The target is a proteinase inhibitor I42 chagasin domain-containing protein from Rhodocyclales.

Target sequence: MAMKRWFVVLGLASLLNGCAPSLFPVEMPVTASLSDSGGTASLIPYQPLVVRLPTNPSTGYVWSYTVTGDDVLRLDTVTGEAPAPDGMVGVPGLEVWSFRAQGTGRAVLTYIYARPWEKNTLPAKIFTLTVVVSPAR

Starting nanobody, numbered sequentially along the chain: QVQLVESGGGLVQSGDSLRLSCTASGRLSDFLLFGWYRQAPGKRRELVADIDFNGNTHYADSVKGRFTISRDNTKDTVYLQMNSLKPEDTAVYYCNALSFSDLKEYWGKGTQVTVSS

A model of the two together, with the target as the first chain:
């Protein structure tokens, strides 16, 4: 069995592809930011989706989210990056939301940026993303 | 408490058109997202079309180019225009809304669409 020259490809870029699934290019995360709101992300099963959202916790605003539609996303982690301390007041940090695709189907990921105590007011920011998870070819 | 009421379903023939309406008891501006779902007997409920607060729309591949979702905030109504209907479009169609204040989903009771060959 000749391995179809996969070892040769690994040999050329041996540090990046081959027998280490975490290095496979087909599993690279799809990323989204506020500018992607109203758009679509296309995933295959187990592919990560990373949503990067600006946040300024000193304002009392927080991101809340839900997923509607098919059960095709699992939240793995939420991490934060504080704003740089070096000067400009009001420079936002980032929240990084890492999801993983599961199954196949379509869902809508919805975030609101709001103060929890301000009931019945419009959110300061709204983010929506349609997520389509299709079988790998 | 929000109520969503669907109307416009019925029995039609293949190739016909129908327009579904979903009227909210509150203001449409209280919601981030409206969706139309459908469920055929023995199948899971599937998302067919959705429209967000900003007017962005998305469609399932099986209906793309045939169905159009729209909203009229002055009438507190969301529409699904269904053209070139096929027997596989036969299902109960449900209106769904996602509130911005609590991120809760609200569902209508559904309206039957039957497409005969």
């Amino acid at each position: 069995m000749a391995m179809k020259r996969w070892f040769v490809v690994l040999g050329l870029a041996s540090l990046l592809n081959g027998c280490a699934p975490s290095l496979f290019p087909v599993e690279m995360p799809v990323t989204a930011s506020l500018s992607d709101s109203g758009g679509t992300a296309s995933l295959i099963p187990y592919q990560p989706l990373v949503v990067r959202l600006p946040t300024n916790p000193s304002t009392g605003y927080v991101w809340s989210y839900t997923v509607t539609g098919d059960d095709v996303l699992r939240l793995d982690t939420v991490t934060g990056e504080a704003p740089a301390p070096d000067g400009m007041v009001g420079v936002p940090g980032l929240e990084v939301w890492s999801f993983r695709a599961q199954g196949t189907g379509r869902a809508v990921l919805t975030y609101i940026y709001a103060r929890p105590w301000e009931k019945n007011t419009l959110p300061a920011k709204i983010f929506t993303l349609t997520v389509v998870v299709s079988p790998a070819r | 408490q929000v109520q969503l009421v669907e109307s416009g379903g019925g029995l039609v023939q293949s190739g016909d058109s129908l327009r579904l309406s979903c009227t909210a008891s509150g203001r449409l501006s209280d919601f981030l997202l409206f969706g139309w779902y459908r469920q055929a007997p023995g199948k899971r409920r599937e998302l067919v079309a959705d429209i967000d607060f900003n007017g962005n729309t998305h469609y399932a591949d099986s209906v793309k180019g045939r169905f159009t979702i729209s909203r009229d905030n002055t009438k507190d109504t969301v529409y699904l225009q269904m053209n070139s209907l096929k027997p596989e479009d036969t299902a109960v169609y449900y209106c769904n809304a996602l509130s911005f204040s609590d991120l809760k989903e609200y569902w209508g009771k559904g309206t039957q669409v039957t497409v005969s060959s």

All structures and outcomes here come from computed predictions, and no affinity has been measured.

## Design 1

Applied to the starting nanobody, Ser101Phe and Glu105Gln in CDR3 are predicted to disfavor binding. Ser101 has no stable contact, whereas Phe101 rests against target loop residues Asn120, Thr121 and Leu122. Gln105 keeps the glutamate's contact with target Thr68. Elsewhere, binder His58 loses its hydrogen bonds to target Gly38, Thr40 and Thr130. That loss may offset the new packing, but neither edit can be singled out, and both are dropped.

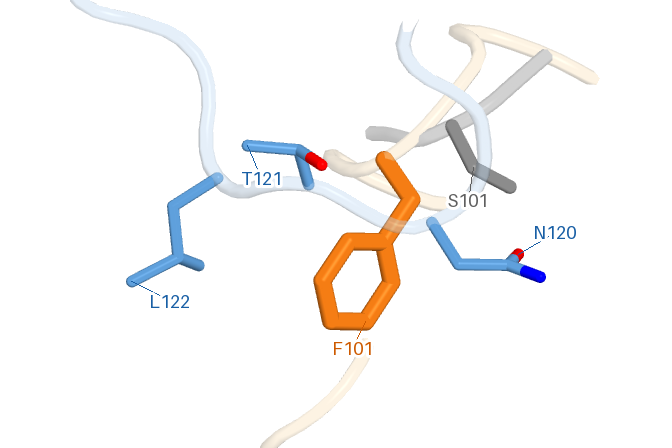
Ser101Phe beside target Asn120, Thr121 and Leu122, with the old side chain gray, the new one orange and target residues blue. Only one of the repeated predictions is pictured each time, with dashes for its possible hydrogen bonds; only those that persist from model to model count as bonds in the text.

## Design 2

The Leu32Trp, Asp50Val and His58Leu variant is classified as strongly affinity-reducing in the prediction. In the starting design, CDR1 Leu32 lies against target Thr110, Ile112 and Ile126. In CDR2, Asp50 grazes target Arg106, while His58 makes its three hydrogen bonds. The variant cannot be placed reliably on the target and is discarded. Tryptophan's bulk or the loss of two polar side chains could be responsible.

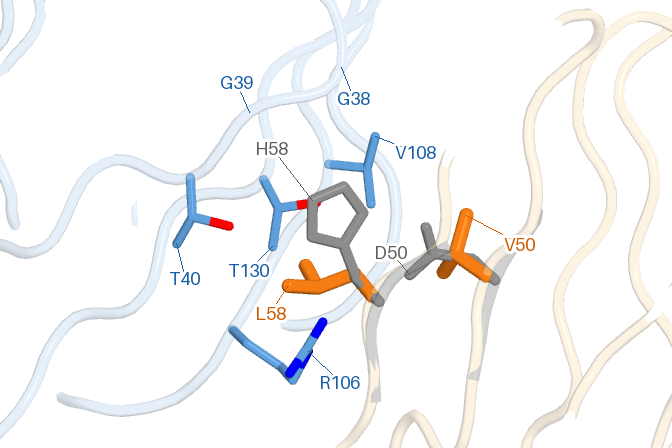
His58Leu and Asp50Val, laid onto the earlier pose, near target Gly38, Thr40, Arg106, Val108 and Thr130.

## Design 3

With Phe100Tyr and Ser101Asn, the modelled association seems to improve. Tyr100 retains the phenylalanine's packing on target Leu122 and Pro123 and adds Thr121. Asn101, replacing the unengaged serine, hydrogen-bonds to target Asn120, including its backbone. A fuller grip on this loop probably explains the gain, although the two contributions cannot be separated. This becomes the best design so far.

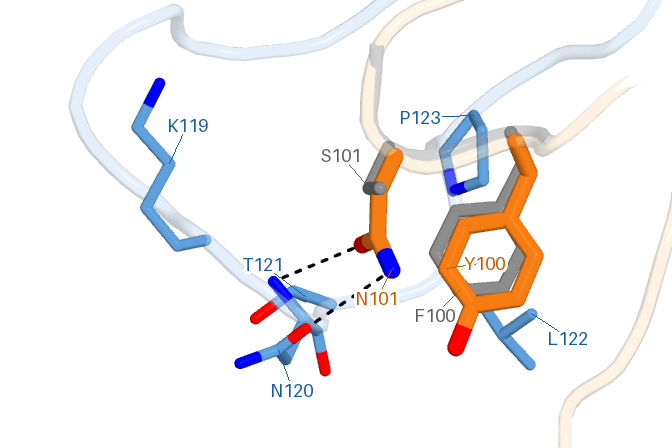
Phe100Tyr and Ser101Asn beside target residues Lys119 to Pro123.

## Design 4

Between the best design so far and its Asp50Asn, Tyr100Gln variant, the better predicted binder is the former, by a wide margin. In design 3, binder Asp50 forms a salt bridge with target Arg106, and Tyr100 covers target Thr121 to Pro123. Asparagine removes the charge, and glutamine removes the ring. Either loss could explain why no dependable binding mode emerges, and neither edit is kept.

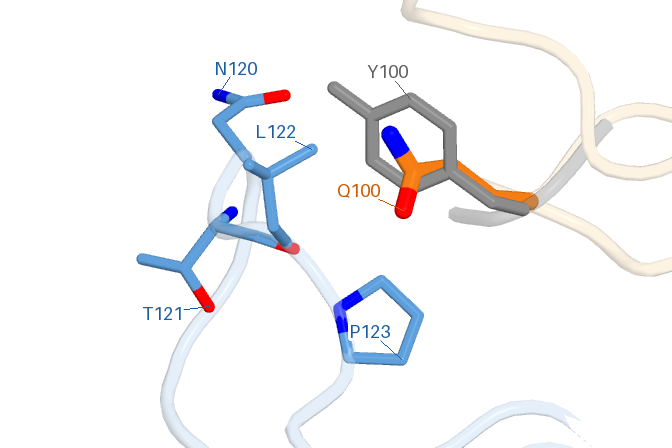
Tyr100Gln beside target Asn120, Thr121, Leu122 and Pro123.

## Design 5

Together, Leu98Tyr, Tyr100Met and Leu103Lys are predicted to disfavor binding strongly. Before these CDR3 edits, Leu98 sits on target Thr66 and Thr110, Tyr100 on the target loop, and Leu103 on target Ser64, Tyr65, Thr66 and Ile112. The variant's position is uncertain, so its contacts cannot be read. A larger ring at 98 or a charge at 103 may fit poorly against these uncharged strand residues. Design 3 stays in place.

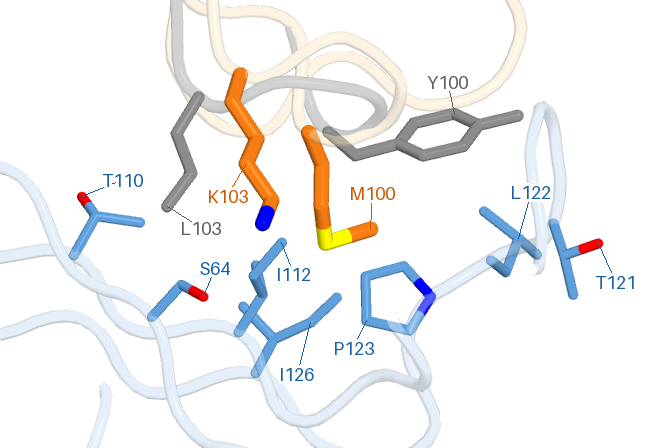
Leu103Lys and Tyr100Met, laid onto the earlier pose, near target Ser64, Ile112, Leu122 and Pro123.

## Design 6

The prediction classifies Phe53Tyr, in CDR2, as affinity-reducing. Both rings lean on target Ile126, so the contacts do not explain the decline. The added hydroxyl may pay a desolvation cost beside a nonpolar side chain without gaining a hydrogen bond. Phe53 is retained.

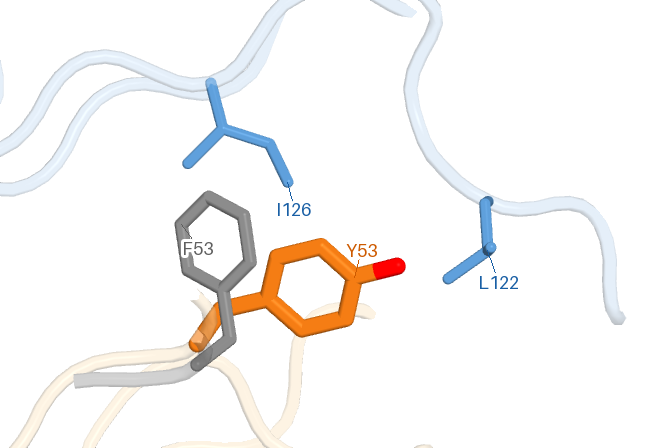
Phe53Tyr beside target Leu122 and Ile126.

## Design 7

With Tyr100Met, Asn101Phe and Asp102Gly, predicted binding seems to strengthen. Met100 holds target Leu122 and Pro123 but gives up Thr121. Phe101 trades the asparagine's hydrogen bonds for packing across target Asn120, Thr121 and Leu122. Asp102 has no lasting contact, and Gly102 only brushes target Ile112. Binder His58 loses its hydrogen bond to target Gly38, and binder Glu105 its packing on target Thr68.

Nonpolar coverage of the loop, perhaps helped by glycine's flexibility, may outweigh these losses. Phe101 and Met100 each appear earlier in a weaker design, so their value may depend on the accompanying edits. All three edits are carried forward.

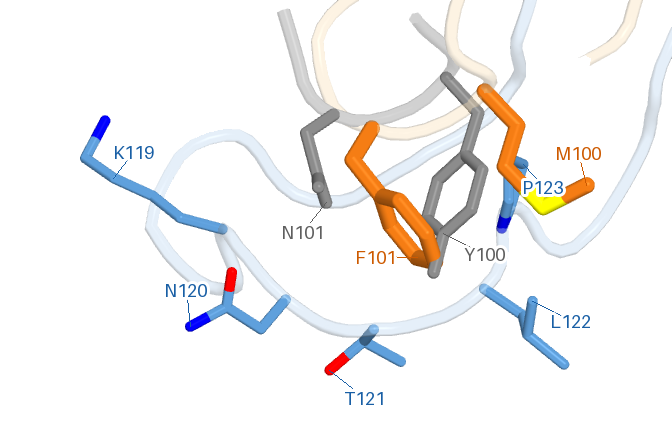
Tyr100Met and Asn101Phe beside target residues Lys119 to Pro123.

## Design 8

Of the best design so far and its Asp52Leu variant, the variant is the better predicted binder. CDR2 Asp52 hydrogen-bonds to target Thr128 in the starting design but hardly reaches it by design 7. Leu52 instead packs against target Val108. This single edit suggests that a hydrophobic side chain suits the valine better than a carboxylate without a firm partner. Leu52 is kept.

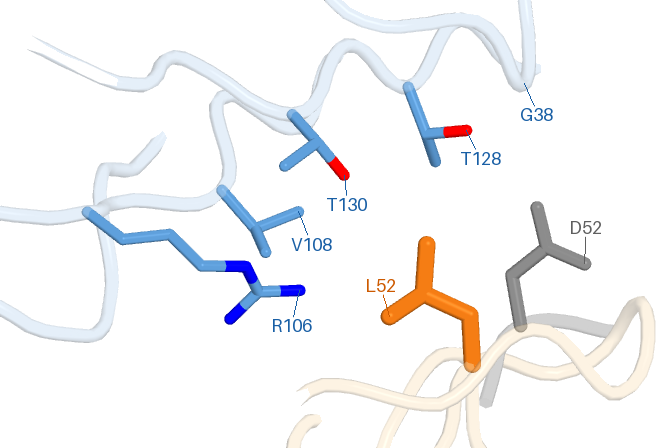
Asp52Leu near target Arg106, Val108, Thr128 and Thr130.

## Design 9

Applied to design 8, Leu33Lys, Phe53His and Leu103Tyr are expected to disfavor binding heavily. The original side chains all meet hydrophobic target residues: CDR1 Leu33 touches Val108, Phe53 touches Ile126, and Leu103 touches Ile112 along with Tyr65 and Thr66. The variant has no trustworthy placement. Each replacement adds charge or polarity at one of these contacts, a plausible cause, and all three are dropped.

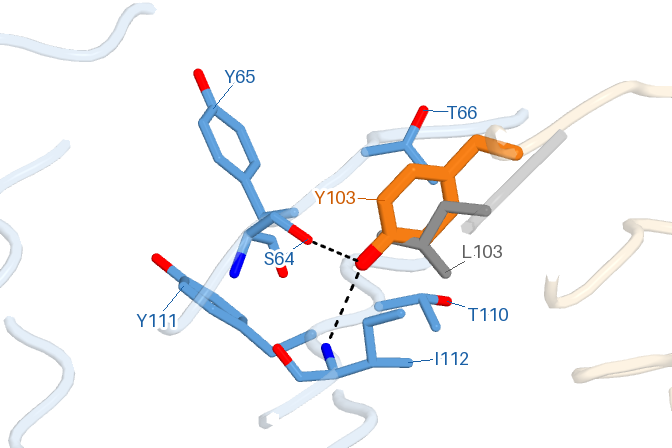
Leu103Tyr near target Ser64, Tyr65, Thr66 and Ile112.

## Design 10

Phe101Tyr is classified as affinity-neutral in the prediction. Tyrosine covers target Asn120, Thr121 and Leu122 just as phenylalanine does. The ring appears to supply the contact, and this partly polar loop seems to tolerate a hydroxyl better than the site at binder position 53. Design 8 remains the best design so far.

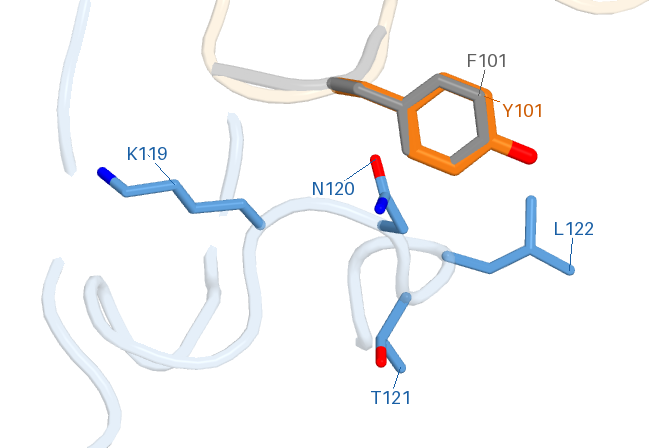
Phe101Tyr beside target Lys119, Asn120, Thr121 and Leu122.

## Design 11

With Leu52Asp, Met100Phe and Phe101Ser, which restore three starting residues, the computed association seems to deteriorate sharply. Asp52 loses the leucine's contact with target Val108, and Ser101 loses the ring's hold on the target loop. Phe100 reaches target Leu122, Pro123 and Ile126, where Met100 in design 8 packs only on Pro123.

Binder Leu32, Tyr37 and Glu105 gain packing on target Thr110, Gly69 and Thr68, respectively, while binder His58 loses its packing on target Arg106. The gains apparently cannot replace the contacts at 52 and 101, and the variant is set aside.

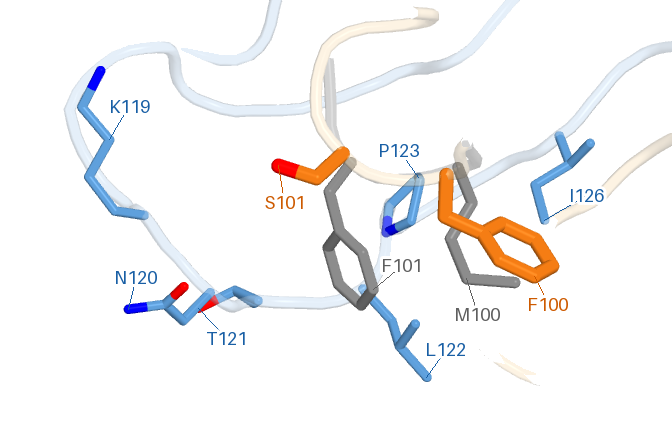
Met100Phe and Phe101Ser near target residues Lys119 to Pro123 and Ile126.

## Design 12

Between design 8 and its Phe101Tyr, Gly102Asn and Leu103Phe variant, design 8 is by far the better predicted binder. There, Phe101 covers the target loop, Gly102 skims target Ile112, and Leu103 rests on target Tyr65, Thr66 and Ile112. The variant yields no reliable complex and is dropped. Because Phe101Tyr alone is neutral, the likelier causes are reduced backbone freedom at 102, crowding at 103, or both.

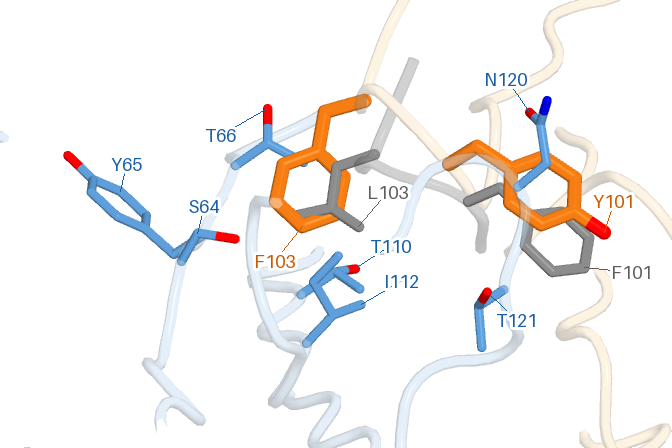
Leu103Phe and Phe101Tyr near target Tyr65, Thr66, Ile112, Asn120 and Thr121.

## Design 13

Leu32Tyr, Asn56Phe and Glu105Asp together are predicted to disfavor binding markedly. In design 8, Leu32 contacts target Ile126, CDR2 Asn56 hydrogen-bonds to the backbone of target Gly38, and Glu105 makes only slight contact with target Thr68. The variant's binding mode is unresolved. Phenylalanine's side chain cannot form that hydrogen bond, and tyrosine may be too large at 32, but neither effect is isolated. None of the edits is kept.

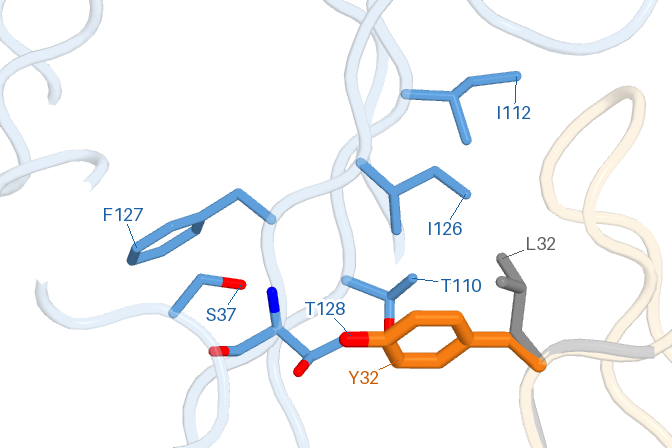
Leu32Tyr, laid onto the earlier pose, near target Thr110, Ile112 and Ile126.

## Design 14

The prediction classifies His58Asn as affinity-enhancing. In design 8, His58 packs against and hydrogen-bonds to target Arg106. Asn58 only lightly contacts target Arg106, Val108 and Thr130, so the contacts do not account for the gain. A smaller polar side chain may let neighboring residues settle more closely. This becomes the best design so far.

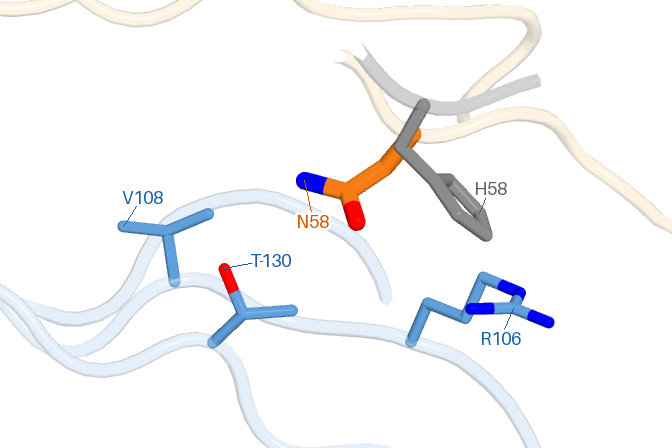
His58Asn near target Arg106, Val108 and Thr130.

## Design 15

With Asn54His in CDR2, the modelled association seems to hold. Asn54 scarcely meets target Gly38, whereas His54 packs against it and hydrogen-bonds to target Thr128. These additions bring no clear benefit, possibly because they only repay the cost of displacing water. Asn54 is retained.

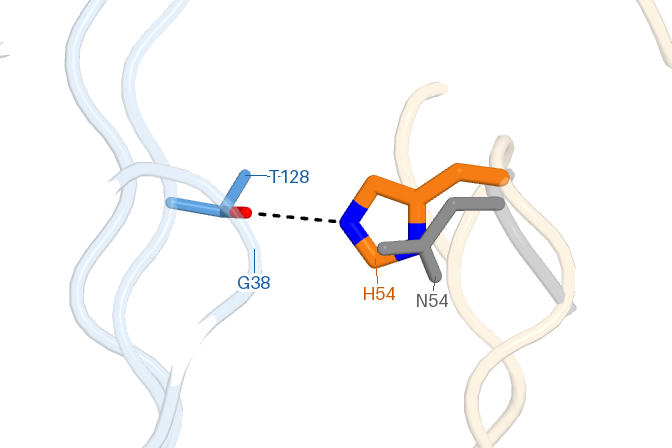
Asn54His beside target Gly38 and Thr128.

## Overall result

Design 14 is the best overall. It carries Asp52Leu, His58Asn, Phe100Met, Ser101Phe and Asp102Gly, has a confidently modelled interface, and is predicted to bind far better than the starting nanobody.

Final sequence: QVQLVESGGGLVQSGDSLRLSCTASGRLSDFLLFGWYRQAPGKRRELVADILFNGNTNYADSVKGRFTISRDNTKDTVYLQMNSLKPEDTAVYYCNALSMFGLKEYWGKGTQVTVSS

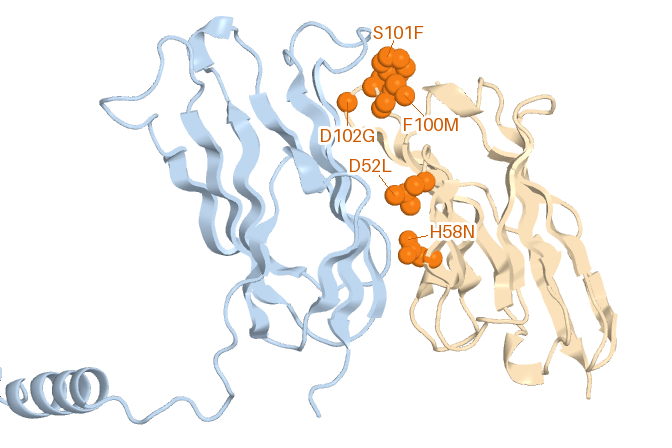
The final complex, with the target pale blue, the binder pale orange and side chains that differ from the start as orange spheres.

## What the predictions favor

On the target's strands, the predictions favor hydrophobic side chains. Binder Leu33 and Leu52 meet target Val108, while Leu32 and Phe53 meet Ile126. Binder Leu98 lies on target Thr66 and Thr110, and Leu103 on Tyr65, Thr66 and Ile112. On the target loop from Asn120 to Pro123, the favored arrangement is Met100 with phenylalanine or tyrosine at 101, followed by Gly102, although these three positions improve the design only as a tested group.

Binder Tyr37, Asn56 and Tyr59 add hydrogen bonds to target Gly69, Gly38 and Arg106, respectively, and framework Leu47 packs on Gly69. Asparagine is preferred to histidine at 58. Binder Lys64 lies near the like-charged target Arg106, and its effect is untested.

Single edits argue against aspartate at 52 and tyrosine at 53. Combined edits argue more tentatively against rings or charges in place of the leucines at 32, 33, 98 and 103, and against replacing Asp50 or Asn56. Extra contacts or hydrogen bonds alone do not ensure better predicted binding.